Q: What surface of the target does this binder cover?

A: The target is the GTP-binding protein Era from Alphaproteobacteria. The 63-residue minibinder lies along an exposed strand, reaching a helix beside it and nearby loops. All structures and binding effects here are computed predictions, not measurements.

Q: The target sequence is: MDRDVRLRTRIRVQALLRQCQSRGVFAAVVVSGDPDAGAVLVKVNTLGNGCWVLSQIRLPDGRPAWMRGTGEQAVTEQEADAYIARQRGYDDDLWVVEVEDRKGWHPLIDEVLL

The starting binder is: QLPRLGGMTEENIADMYKKMRAQNVDAPDLFEYSFKDKNGNDRTILVPPGTIERMEKELKARQ

Structure prediction before any mutation:
Amino acid sequence: MDRDVRLRTRIRVQALLRQCQSRGVFAAVVVSGDPDAGAVLVKVNTLGNGCWVLSQIRLPDGRPAWMRGTGEQAVTEQEADAYIARQRGYDDDLWVVEVEDRKGWHPLIDEVLL
Amino acid sequence: QLPRLGGMTEENIADMYKKMRAQNVDAPDLFEYSFKDKNGNDRTILVPPGTIERMEKELKARQ
Repeated sequence: MDRDVRLRTRIRVQALLRQCQSRGVFAAVVVSGDPDAGAVLVKVNTLGNGCWVLSQIRLPDGRPAWMRGTGEQAVTEQEADAYIARQRGYDDDLWVVEVEDRKGWHPLIDEVLL
Repeated sequence: QLPRLGGMTEENIADMYKKMRAQNVDAPDLFEYSFKDKNGNDRTILVPPGTIERMEKELKARQ
């Protein structure tokens, strides 16, 4: 009780996918990681107008947040996939969720700081 | 607009849809689908059960 009980990563991933479903946006887990404590990358694929990869960070006060790991500008899908491959090389417990939306919507819009 | 996840072919997508319907995927758990992608690589993805309705709409639109 005296520590924040984190939701298991599998449960957090399921919640992201349900948010996509509620908006009619297609998403799936394309790489499974550690179900309890794995970190999550979210690939946002606009299906022709570029991609972003969102990665999880911690604020100085310990709160989680999201950033565009590939930068502010959209990158090619190949560049996004290369970024993901590099991250998986450092941490093979990562999950990768892909969200496909031509308008670039994703469930983390209000949570991305950078 | 059919999903392109993991390099899925149109045949992969139709097969996944058929299997999801046959298994009555109504539970909150993710549906695990394994396939050989367009490059011949073995892939496994986890798909939310509500995806079946969208896939059905997209497959019908292609007829």

Does the binder mutation p.Ile45Val reduce binding to the target?

A: Yes, it is predicted to. Ile45, on the binder's second strand, rests against target Val30. With valine, the design has no reliable pose, suggesting that the extra carbon helps seat this strand.

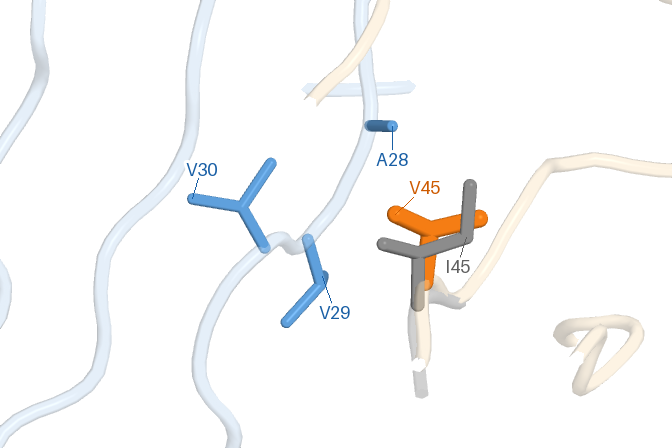
The p.Ile45Val site, with the old side chain gray, the new one orange, and target Ala28, Val29 and Val30 blue. The close-ups each come from a single predicted structure, whose polar contacts are dashed; the text goes by what most predictions agree on, which may be fewer bonds.

Q: Quick check on p.Pro49Gln: gain, loss, or wash?

A: A predicted wash. Pro49, in the binder's second helix, only grazes target Gln21, so there may be little to lose, although the variant's placement is uncertain.

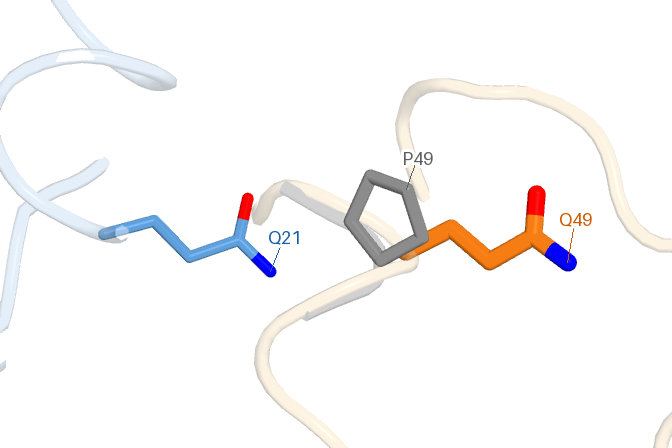
The p.Pro49Gln mutation beside target Gln21.

Q: How does p.Leu2Tyr change affinity?

A: It probably lowers it. Binder Leu2 sits in a loop without lasting target contact, and the tyrosine design cannot be placed confidently. The contacts do not explain the loss.

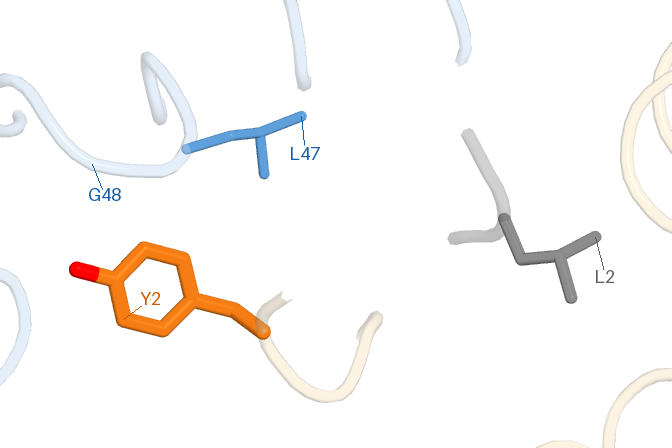
The p.Leu2Tyr variant laid onto the earlier pose, near target Leu47 and Gly48.

Q: Might the p.Pro48Leu design be expected to bind more poorly?

A: No; it should bind far better, and it becomes the running best. In this binder loop, proline touches only target Leu17, whereas leucine spans Leu17, Arg18 and Gln21, plausibly burying more of the helix. Binder Thr51 trades its contact with target Phe26 for hydrogen bonds to Gln21, and binder Gly6 gains a backbone hydrogen bond to target Glu98.

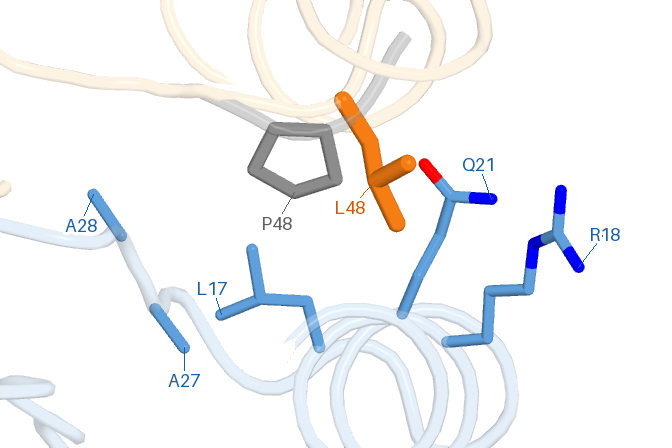
The p.Pro48Leu mutation with target Leu17, Arg18 and Gln21.

Q: Do p.Asp29Glu, p.Leu30Ala and p.Leu48Phe together reduce binding?

A: Yes, predicted binding falls sharply. Binder Asp29 and Leu30 lean on target Gln14, and Leu48 covers the same helix, but the variant has no dependable pose. Phenylalanine may be too bulky or alanine too small; the three effects cannot be separated.

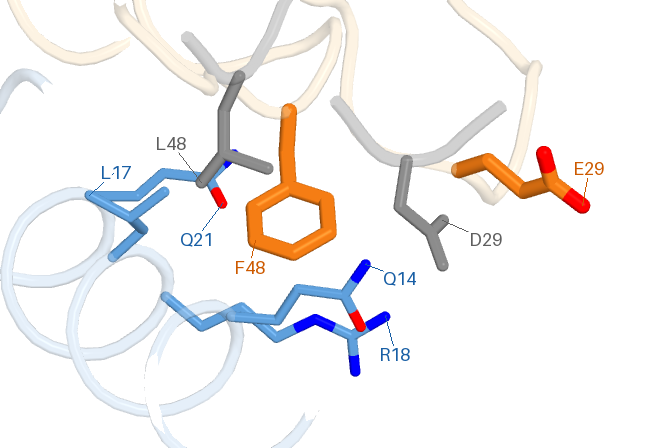
The p.Leu48Phe and p.Asp29Glu mutations with target Gln14, Leu17, Arg18 and Gln21.

Q: Is p.Arg54Met a gain, a loss, or a wash?

A: A wash, as modelled, so it is not kept. From the binder's second helix, either side chain lies against target Gly24 and Phe26, suggesting that a long carbon chain serves without the charge.

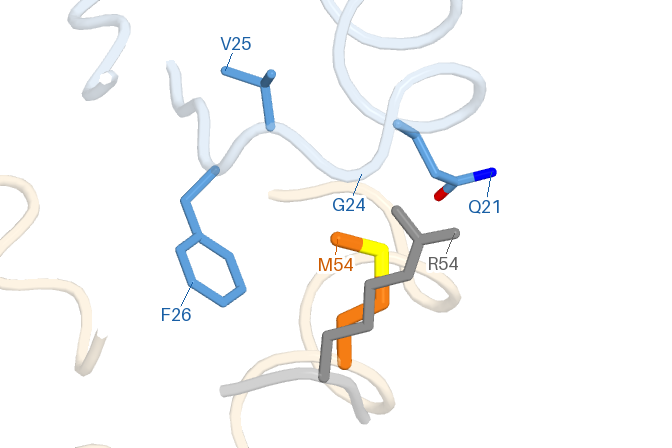
The p.Arg54Met mutation near target Gly24 and Phe26.

Q: What does p.Gly50His do to affinity?

A: It probably leaves it unchanged. Histidine packs against target Gln21, while the hydrogen bonds to that residue from binder Gly50 and Thr51 disappear. The changes may offset each other, and glycine stays.

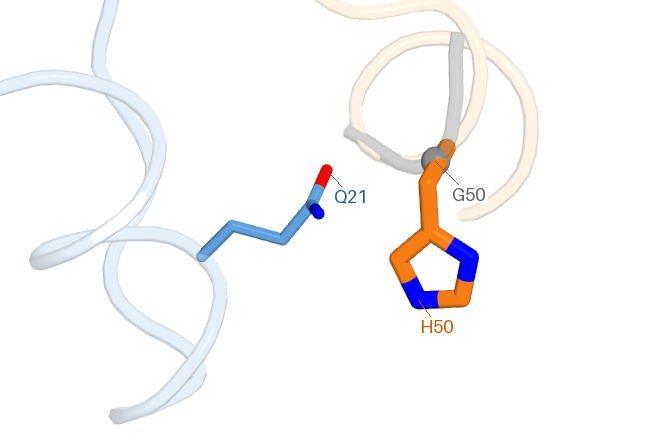
The p.Gly50His mutation beside target Gln21.

Q: Might a design with p.Gly6Ser, p.Leu48Met and p.Arg54Leu bind more poorly?

A: Yes, much poorer binding is expected. Serine adds hydrogen bonds to target Lys43 and Glu77, but binder Arg4 loses its salt bridge to Glu77. Binder Met48 keeps only target Leu17, and binder Leu54 only target Phe26. Reduced packing may outweigh the new bonds, though no single mutation can be blamed.

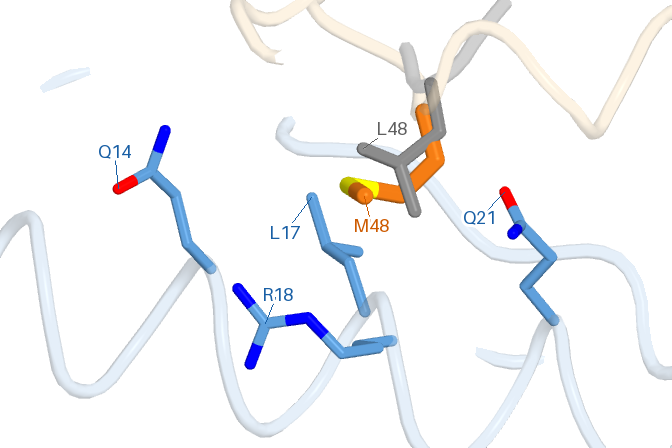
The p.Leu48Met mutation with target Leu17, Arg18 and Gln21.

Q: Does p.Pro28Asp reduce binding?

A: No, it increases predicted binding, and this design becomes the running best. Binder Pro28 has no stable target contact. Aspartate in that loop forms a salt bridge with target Arg18, plus backbone hydrogen bonds to Gln14 and Arg18. Both the complementary charge and a less constrained backbone may help.

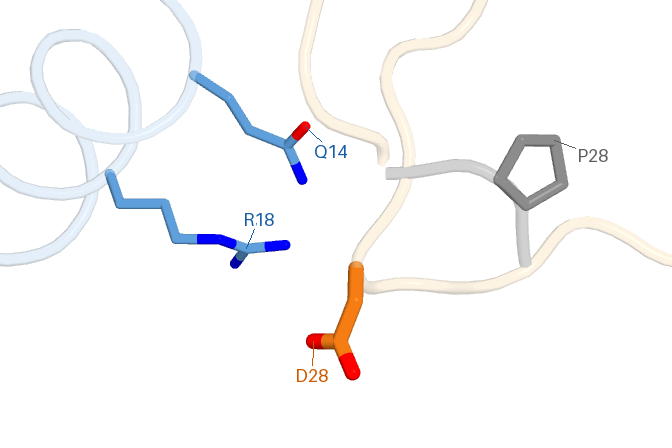
The p.Pro28Asp mutation near target Gln14 and Arg18, with the old binder laid onto the new pose.

Q: And p.Pro3Ala: gain, loss, or wash?

A: A computed wash, so proline stays. Either residue in this binder loop touches target Phe26, so the proline ring seems dispensable.

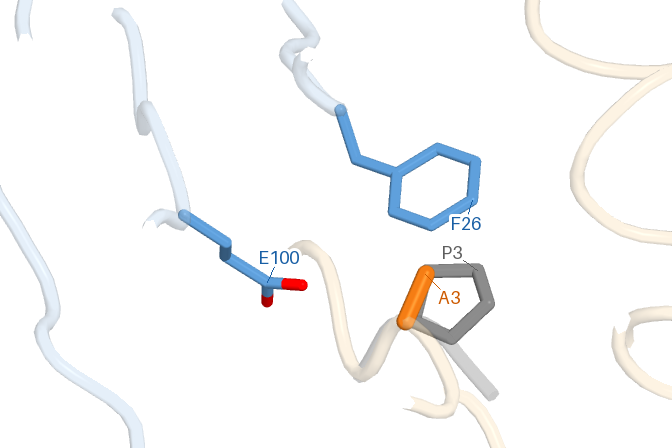
The p.Pro3Ala mutation with target Phe26 and Glu100.

Q: How does p.Val47Ile affect affinity?

A: Probably very little. Valine on the binder's second strand just brushes target Ala27 and Ala28, while the larger isoleucine settles onto Ala28. That contact is apparently too little alone, and the running best stands.

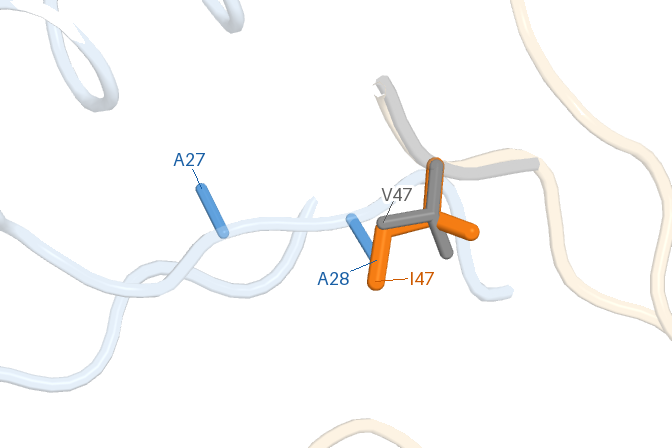
The p.Val47Ile mutation beside target Ala27 and Ala28.

Q: With binder Asp28 in place, might p.Arg54Met weaken binding?

A: No; binding should be similar. Methionine cannot make arginine's hydrogen bond to the backbone of target Gly24, but it preserves the packing against Gly24 and Phe26, which seems sufficient. The running best is unchanged.

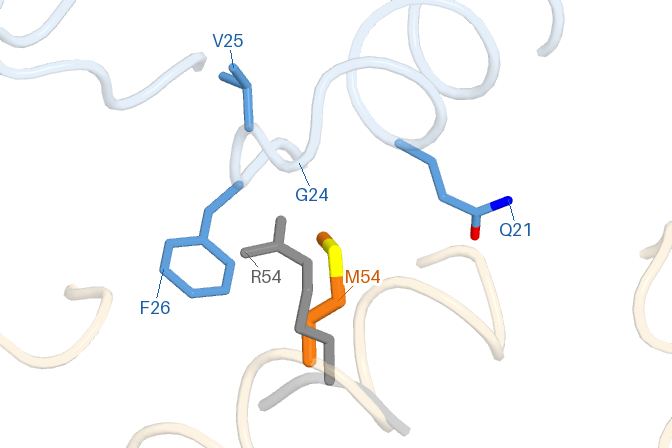
The p.Arg54Met mutation with target Gln21, Gly24 and Phe26.

Q: Does p.Leu48Gly reduce binding?

A: Yes, the prediction is weaker binding. Leucine's contacts with target Leu17, Arg18 and Gln21 shrink to a glancing touch on Gln21. Other binder residues pick up some packing, but apparently cannot replace the missing hydrophobic side chain.

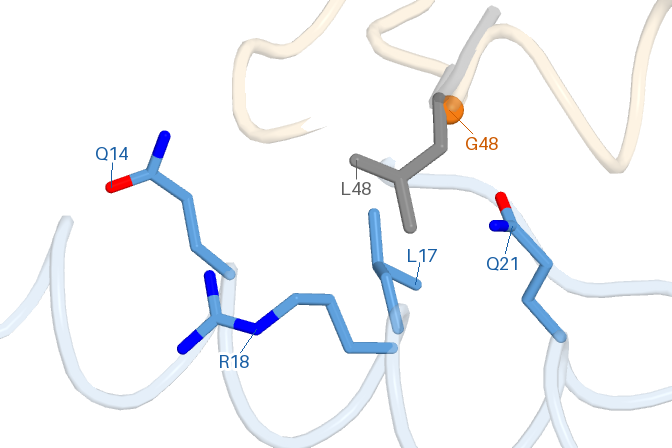
The p.Leu48Gly mutation with target Leu17, Arg18 and Gln21.

Q: Taken together, are p.Pro3Ala, p.Gly6Ser and p.Asp28Pro a gain, a loss, or a wash?

A: A predicted loss. Binder positions 3 and 6 keep much the same contacts. Proline at 28 retains a backbone hydrogen bond to target Arg18 but loses the salt bridge and the bond to Gln14. That reversal is the likeliest cause, given how aspartate fares as a single mutation.

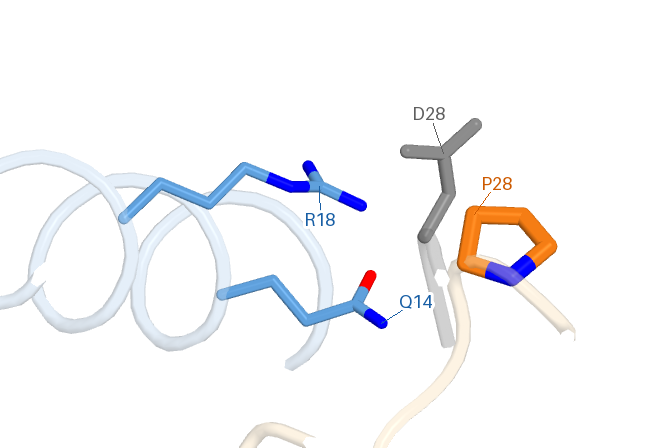
The p.Asp28Pro mutation near target Gln14 and Arg18.

Q: How do p.Val47Ile, p.Arg54Met and p.Glu56Tyr together change affinity?

A: They probably raise it, and all three enter the running best. Binder Ile47 turns a marginal contact with target Ala28 into packing. Binder Met54 gives up arginine's hydrogen bond but reaches target Gln21 as well as Gly24 and Phe26. Elsewhere, binder Leu2 meets target Leu47, and binder Arg4 exchanges its backbone hydrogen bond to target Glu100 for a salt bridge.

The first two mutations are each neutral alone, and neither residue at binder position 56 holds a target contact, so the source of the gain is unresolved.

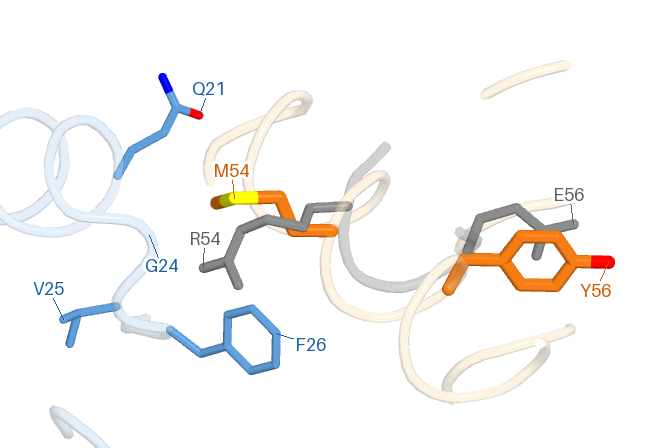
The p.Arg54Met and p.Glu56Tyr mutations, with target Gln21, Gly24 and Phe26.

Q: Might p.Gly6Leu, p.Arg21Lys and p.Arg62Leu give poorer binding?

A: Yes, poorer binding is expected. Binder Gly6 makes a backbone hydrogen bond to target Glu98, whereas leucine only skims Ala28, Glu98 and Glu100. The salt bridge from binder Arg4 to target Glu100 also goes. Binder helix positions 21 and 62 stay off the interface, so a disturbed loop is a plausible but unproven cause.

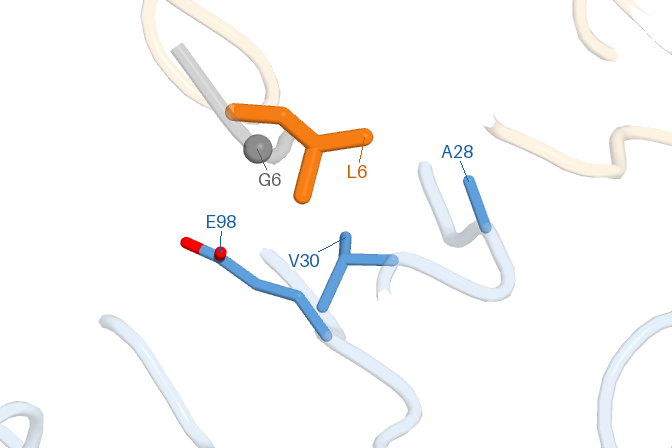
The p.Gly6Leu mutation with target Ala28, Val30 and Glu98.

Q: Do p.Leu5Lys, p.Leu48Met and p.Glu58Arg reduce binding?

A: Yes, modelled binding drops. Binder Leu5 nestles among target Phe26, Ala27, Ala28, Glu98 and Glu100, while lysine hardly reaches Phe26 and Glu100. Binder Met48 keeps leucine's partners here, and binder position 58 swaps packing against target Phe26 for a hydrogen bond to the Gly24 backbone. Losing Leu5's nonpolar fit may matter most, though it is not isolated.

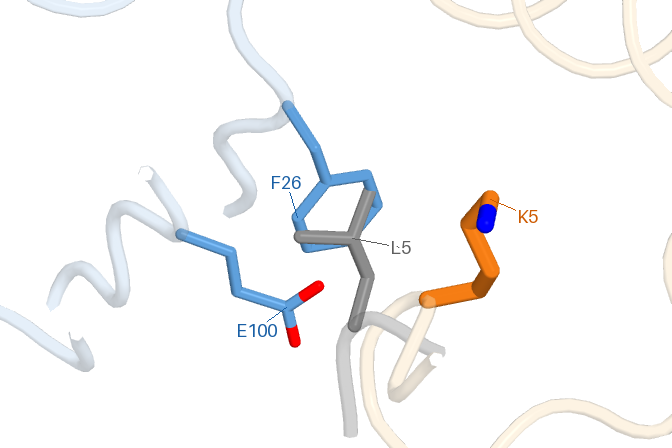
The p.Leu5Lys mutation near target Phe26 and Glu100, with the old binder laid onto the new pose.

Q: Which design ranks best overall?

A: The one carrying p.Pro28Asp, p.Val47Ile, p.Pro48Leu, p.Arg54Met and p.Glu56Tyr. It is predicted to bind far better than the start, with a confidently modelled interface.

Its sequence is: QLPRLGGMTEENIADMYKKMRAQNVDADDLFEYSFKDKNGNDRTILILPGTIEMMYKELKARQ

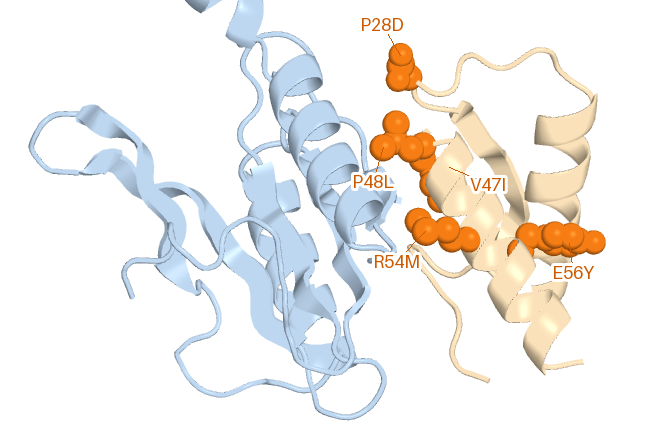
The final complex, with the target pale blue, the binder pale orange, and side chains that differ from the start as orange spheres.

Q: What does this target want from a binder?

A: The predictions most clearly favor leucine at binder position 48, against target Leu17, Arg18 and Gln21, and aspartate at binder position 28, near target Gln14 and Arg18. Along the strand, they favor binder Ile45 over target Val30, next to the backbone pairing of binder Leu46 with target Val29. Around target Phe26, they support binder Leu5, followed by a small Gly6, and a long side chain at 54, either arginine or methionine.

They disfavor proline or glycine at binder position 48, valine at 45, proline at 28 and tyrosine at 2. Phenylalanine or methionine at 48, lysine at 5 and bulk at 6 also look risky, though that evidence comes only from combined mutations.